Mutations in a minibinder against a Micrococcaceae DUF35 domain-containing protein

The binder covered a surface of strands, loops and a short helix on a DUF35 domain-containing protein from Micrococcaceae. All structures and binding outcomes here are computational predictions, and none came from an assay.

Target, possibly one domain of the protein: MTSTASCTNTGIYRIIPSANGSFPLLPDSPRGSDATPLVRLSSTHLKNDPPTVDLSVALFEVSSPASKDFPGLALGQEATFDGYTIRITSICEGEVRFDLVQQPG

Starting binder, 86 residues: SRLEMVSFVKEMITVYKKKAEELKKTDKDKAKEVEKNVKAAEDLVKNPKNITWRKIVGVAFNIAVTVRSPTSYRMLRIAVKMLKAQ

Here is the predicted structure of the unmutated complex.
Amino acid sequence: MTSTASCTNTGIYRIIPSANGSFPLLPDSPRGSDATPLVRLSSTHLKNDPPTVDLSVALFEVSSPASKDFPGLALGQEATFDGYTIRITSICEGEVRFDLVQQPG
Amino acid sequence: SRLEMVSFVKEMITVYKKKAEELKKTDKDKAKEVEKNVKAAEDLVKNPKNITWRKIVGVAFNIAVTVRSPTSYRMLRIAVKMLKAQ
Repeated sequence: MTSTASCTNTGIYRIIPSANGSFPLLPDSPRGSDATPLVRLSSTHLKNDPPTVDLSVALFEVSSPASKDFPGLALGQEATFDGYTIRITSICEGEVRFDLVQQPG
Repeated sequence: SRLEMVSFVKEMITVYKKKAEELKKTDKDKAKEVEKNVKAAEDLVKNPKNITWRKIVGVAFNIAVTVRSPTSYRMLRIAVKMLKAQ
């Protein structure tokens, strides 16, 4: 366990990039379960003050799928995509945890 | 089925090996990232008793956010549909 203030080990969802299937399963989109966005951890930057993570999101919107990057998210910061809002709750070495604070529908 | 998963992953390997060779000419860092994920895909078909759609989606996702091409998103979407269908 790290001693950093940002590595709280709290949050309902967890991503470890080296694990098999290292993306959480968010609650289904109202447009269908196969339209539910995917979130991955791109990088952690534990040496930043405060520590940050970079996330990437795959979106399955009506017109075409795409991806969106959320660089430099610190503890308590939020990312919003396709009606979902997640809040970073823990940043540890090679791991991010977050809560879902808003979902569509 | 396992045969369906192996077939899909073999197609990914073929497509993305070719893409990695093309990327070496324009963006070596992206090429290395694609090659890393092709190796992960090769490991899945080498040891197919442990293959899952969740692992396939993970590999496809990593490649899609690196390559960001219509093909990469299409293959990711297919894998997601298969994962959600089970």

Helices 3 and 4 of the binder lay across a hydrophobic patch formed by target F23, L25, L38 and F60, bordered by the charged target residues D28, D34, R40 and D69. Each mutant was compared with the parent sequence, meaning the best design up to that point, and was discarded unless stated otherwise. Target residues are labelled as such, and all others belong to the binder.

(1) V57I+L76R was predicted to weaken binding greatly. In the parent, V57 in helix 3 touched target F23, and L76 in helix 4 touched target F60. The mutant could not be placed reliably, so its contacts are unknown. A charge against the hydrophobic patch is a plausible cause, but the mutations were not separated.

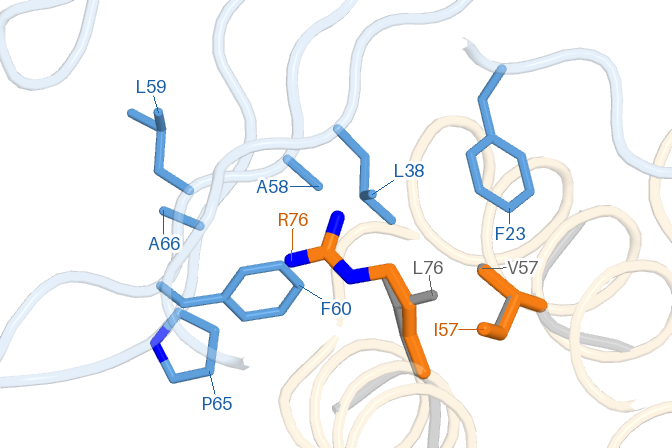
V57I+L76R overlaid on the parent's pose near target F23, L38 and F60, with old side chains gray, new ones orange and target residues blue. In every panel, a dashed line is a polar contact in that particular model; the text follows the consensus of the predictions, so the two can differ.

(2) For V80I+K84R, the predicted effect was strongly negative. In helix 4, I80 kept valine's contact with target F60 but exchanged target D34 for L38. R84 preserved lysine's salt bridge to target D28 and reached target L25, which R54 no longer touched. These modest shifts do not explain so large a loss.

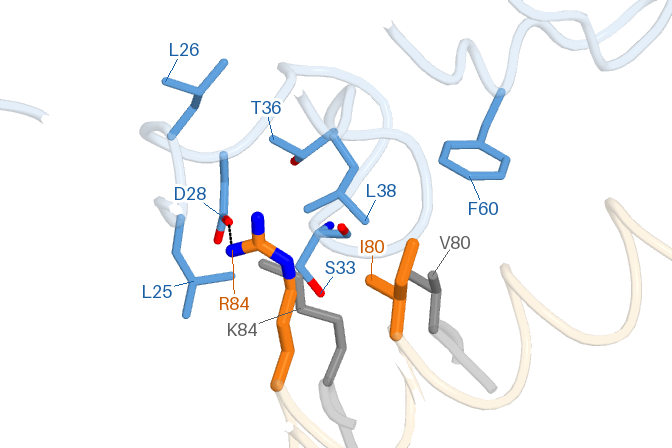
V80I+K84R with target L25, D28, S33, L38 and F60.

(3) R54K was predicted to strengthen binding, and the mutant became the parent sequence. Like arginine, this helix 3 lysine lay against target G21, F23 and L25 and hydrogen-bonded to the target F23 backbone, although the bond to target G21 disappeared. That bond was evidently dispensable, but the contacts leave the gain unexplained.

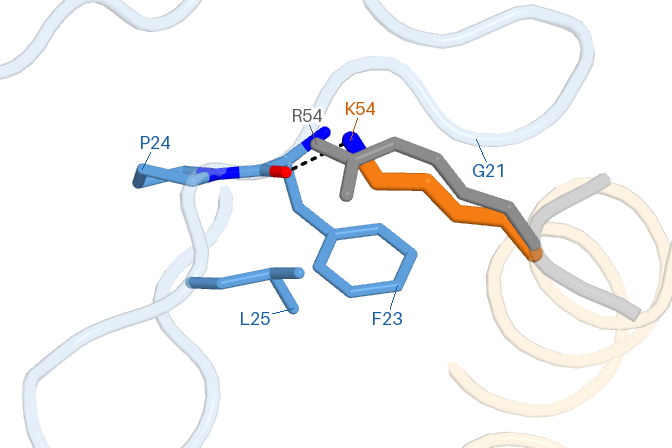
R54K with target G21, F23 and L25.

(4) K54Y+L83F had a positive predicted effect and was carried forward. Y54 gave up target G21 and L25 but still rested on target F23 and bonded to its backbone. In helix 4, L83 had only grazed target F23, whereas F83 met both target F23 and L25. The rings may have covered this hydrophobic loop better, though neither was tested alone.

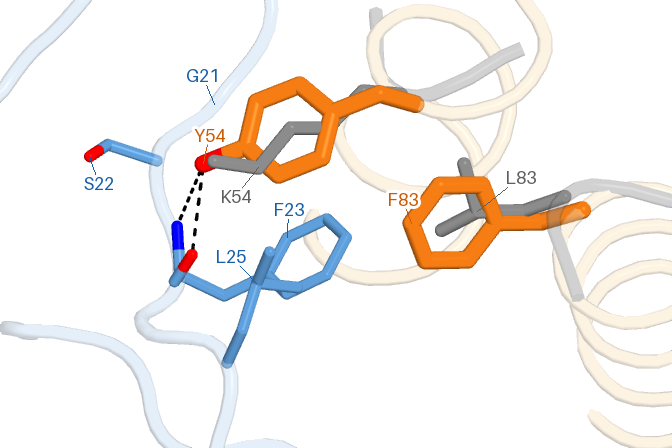
K54Y+L83F with target G21, S22, F23 and L25.

(5) V59L+R68S was predicted to weaken binding. L59 in helix 3 stayed against target N20 and added a bond between their backbones. In the loop after that helix, S68 lost arginine's hydrogen bond to target S67 and salt bridge to target D69. Losing the charge pair probably outweighed the new bond.

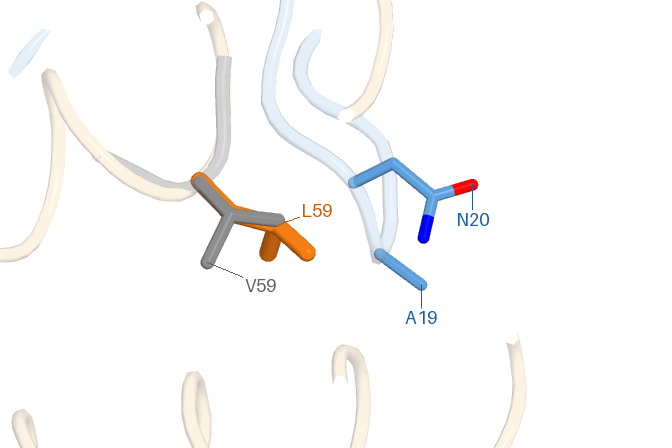
V59L with target A19 and N20.

(6) A large negative effect was predicted for Y54N+K84I. N54 touched only target G21, abandoning both the packing and the backbone bond at target F23. I84 remained beside target S33 but lost target D34 and, being uncharged, the salt bridge to target D28. Either change could have been costly.

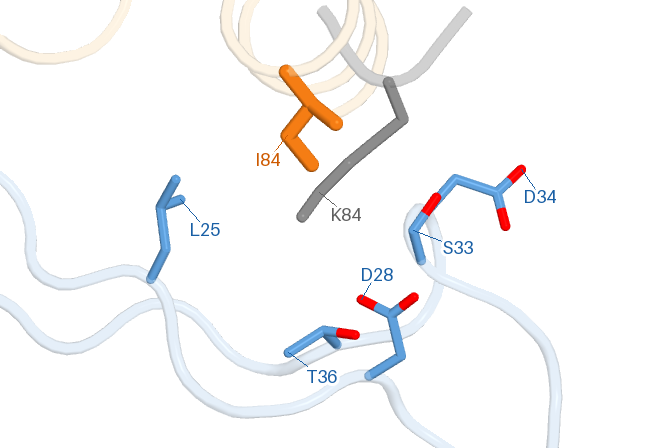
K84I with target D28, S33 and D34.

(7) The predicted effect of Y54E+V65I was negative. E54 still touched target F23, but its carboxylate could not donate a hydrogen bond to the backbone. I65 in helix 3 kept target S56 and lost valine's contact with target R40. The mutations' separate shares were unresolved.

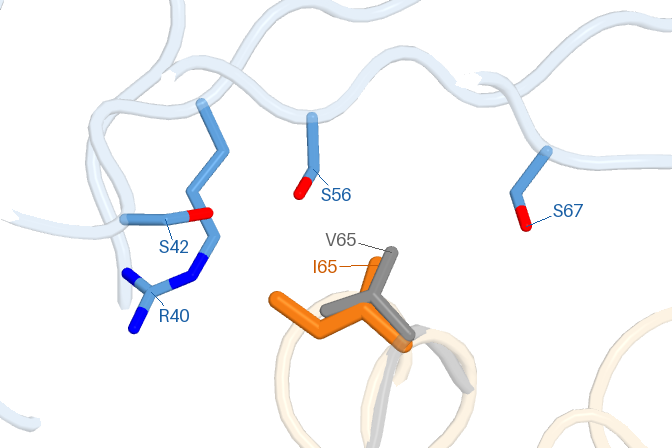
V65I with target R40 and S56.

(8) V80I alone was predicted to weaken binding. Isoleucine retained target D34 and F60 and added target L38, but nearby R77, F83 and K84 lost contact with target P65, F23 and D34, respectively. The larger β-branched side chain may have shifted how helix 4 sat.

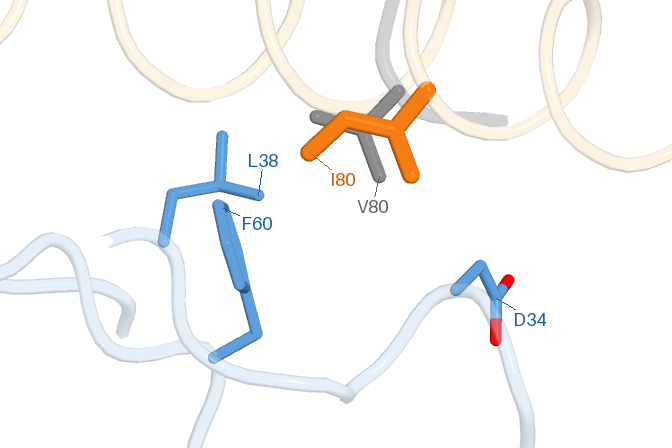
V80I with target D34, L38 and F60.

(9) For V65Y+Y73I, binding was predicted to weaken sharply. Y65 added contact with target A58 and hydrogen bonds to target S56 and D69. In helix 4, I73 touched only target F60, losing tyrosine's packing along target P65, A66 and S67 and its bond to the last of these. Helix 3 also lost contacts around target N20, suggesting that the new bonds came with a poorer overall fit.

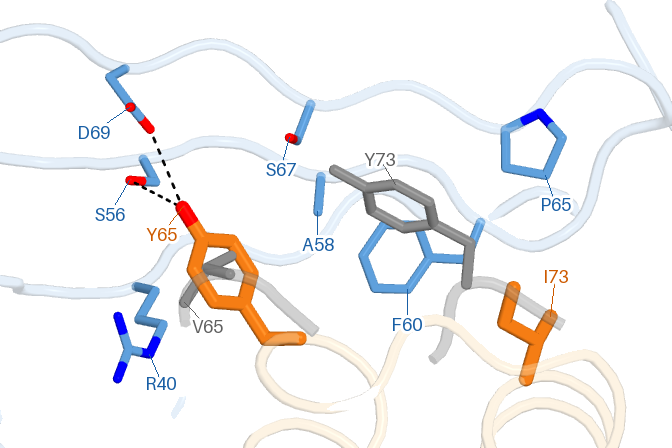
V65Y+Y73I with target R40, S56, F60, P65, S67 and D69.

(10) Y54F+R68W had a negative predicted effect. F54 stayed on target F23 but lacked the hydroxyl needed to bond to its backbone. W68 lay against target A58, A66 and S67 in place of arginine's polar links to target S67 and D69, and Y73 lost its hold on target S67. Aromatic packing apparently did not make up for the polar interactions.

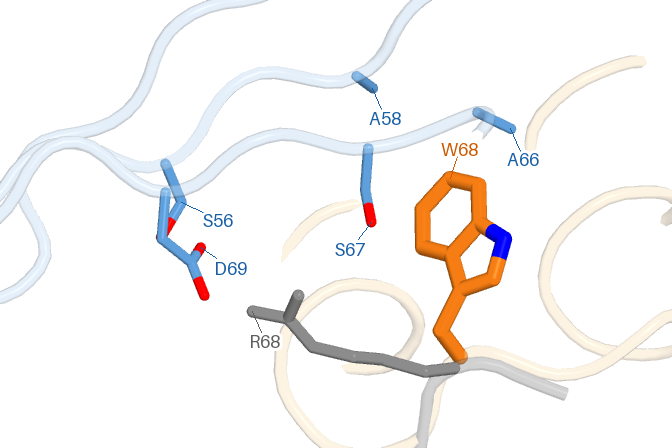
R68W with target A58, A66, S67 and D69.

(11) R77L+F83I was predicted to weaken binding substantially. In helix 4, L77 contacted target D34 and F60 instead of target P65, while I83 kept target F23 but no longer reached target L25. Y54 also lost its backbone bond. Poorer coverage of the loop may have contributed, as may placing leucine beside an acidic residue.

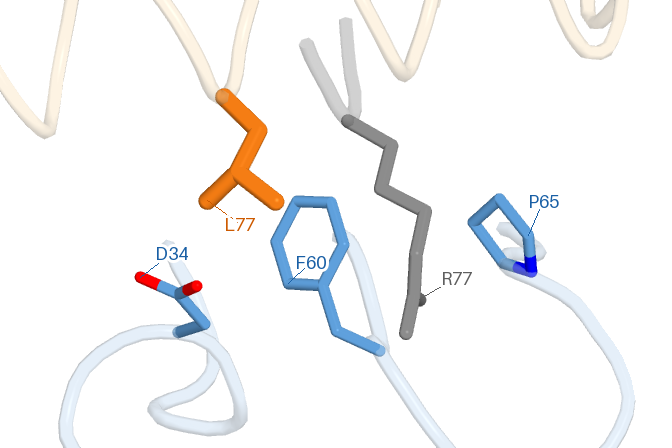
R77L with target D34, F60 and P65.

(12) For F61L+V80W, the predicted effect was positive, and this mutant became the parent sequence. L61 in helix 3 retained target F23, L38 and R40 but gave up target V39, V57 and A58. W80 extended valine's contacts to target F23, L25 and L38 and hydrogen-bonded to the target T36 backbone. E33 in helix 2 also gained a salt bridge to target R40. The smaller leucine may have made room for the broad indole, although only the pair was tested.

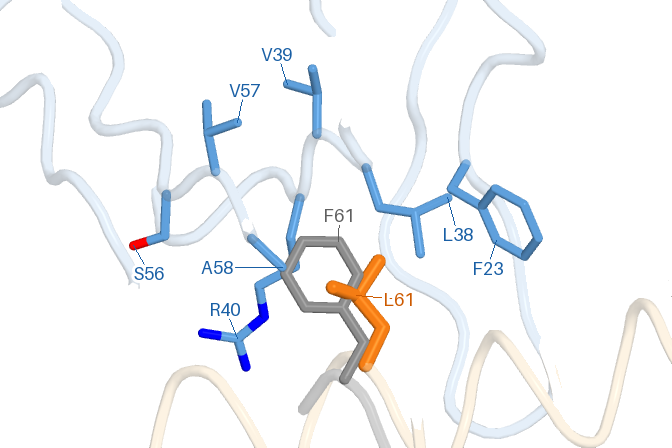
F61L with target F23, L38, V39, R40, V57 and A58.

(13) The predicted effect of A40V+K84D was strongly negative. In helix 2, A40 had touched target A19, whereas V40 made no lasting contact. D84 lost the salt bridge to target D28 and the contact with target S33, only brushing target L25. Charge reversal near an acidic residue was probably unfavorable, though A40V may have contributed.

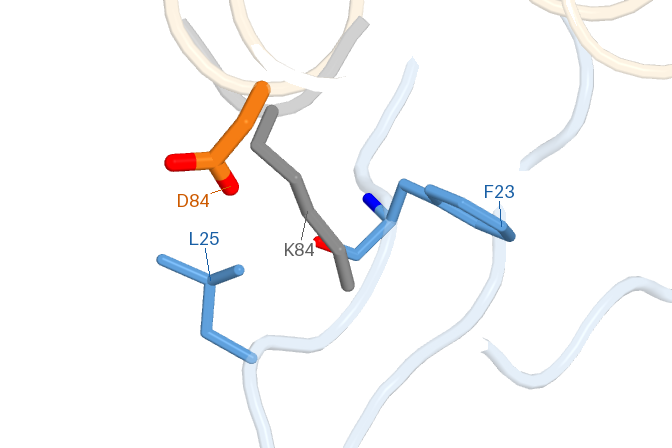
K84D near target F23 and L25, with the parent overlaid on the new pose.

(14) Y73V+L76I was predicted to weaken binding. I76 touched target L38 and F60 just as leucine had. V73 lost tyrosine's packing on target P65 and A66 and its bonds to target S67, making it the likelier, though unproven, cause.

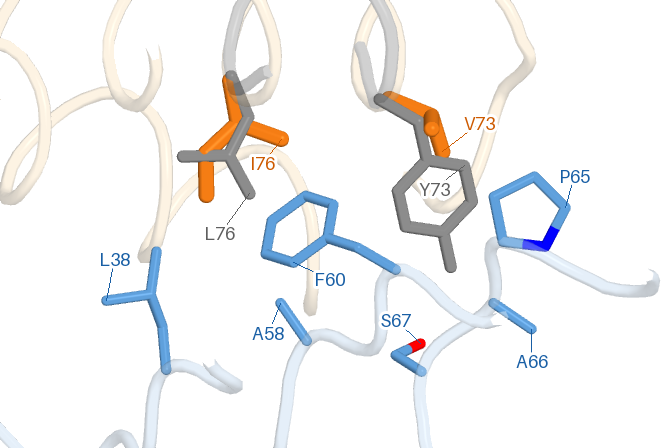
Y73V+L76I with target L38, F60, P65, A66 and S67.

(15) E33V+K81A left predicted binding about the same. V33 lost the salt bridge to target R40, and A81 in helix 4 scarcely reached target D34, against which lysine had rested. Both interactions therefore appeared dispensable.

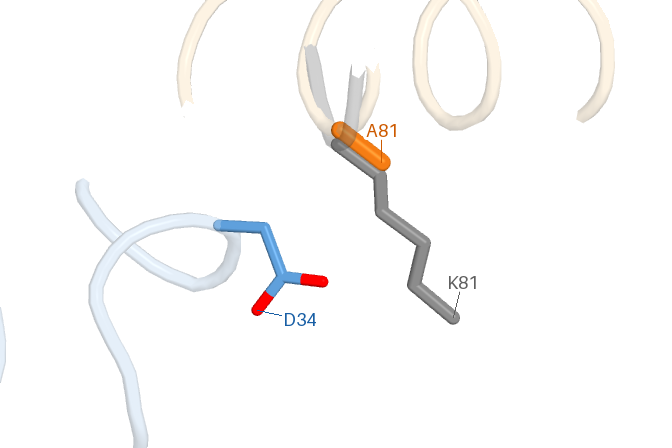
K81A with target D34.

(16) The predicted effect of L44Y+Y73E was roughly neutral. In helix 2, Y44 hydrogen-bonded to target N20, which leucine had only skimmed. E73 kept target A66 but lost target P65 and the bonds to target S67. Either the new bond offset these losses or position 73 tolerated glutamate better than the β-branched residues.

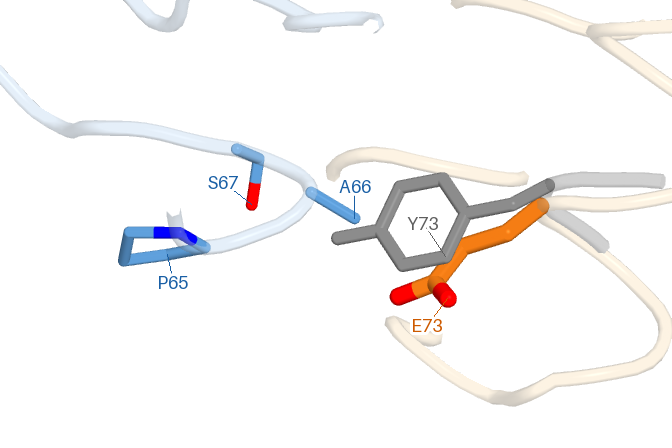
Y73E with target P65, A66 and S67.

The best design was mutant 12, which differed from the start by R54Y+F61L+V80W+L83F. It was predicted to bind much more strongly than the starting binder, and its interface was modelled with confidence.

Final binder: SRLEMVSFVKEMITVYKKKAEELKKTDKDKAKEVEKNVKAAEDLVKNPKNITWYKIVGVALNIAVTVRSPTSYRMLRIAWKMFKAQ

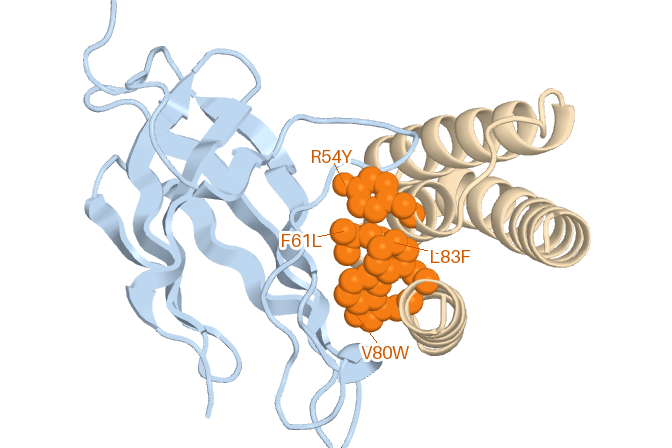
The final complex, with the target pale blue, the binder pale orange and side chains that differ from the start shown as orange spheres.

Overall, the predictions favored broad hydrophobic coverage of target F23, L25, L38 and F60, supplied by W80 paired with L61 and by F83, alongside the original V57 and L76. At position 54, they favored a side chain that could both pack on target F23 and donate a hydrogen bond to its backbone, as tyrosine and lysine did. Around the patch, they favored keeping K84 opposite target D28, R68 opposite target D69, R77 beside target D34 and V65 against target R40 and S56. Y73 suited the target P65–S67 stretch, although glutamate was tolerated together with Y44, while E33 and K81 seemed to matter little.

The clearest substitution to avoid was isoleucine at 80, which was predicted to weaken binding on its own. Arginine at 76, β-branched residues at 73, loss of the positive charge at 68, 77 or 84, and even arginine at 84 were also disfavored, but only in double mutants, so their individual costs remain uncertain.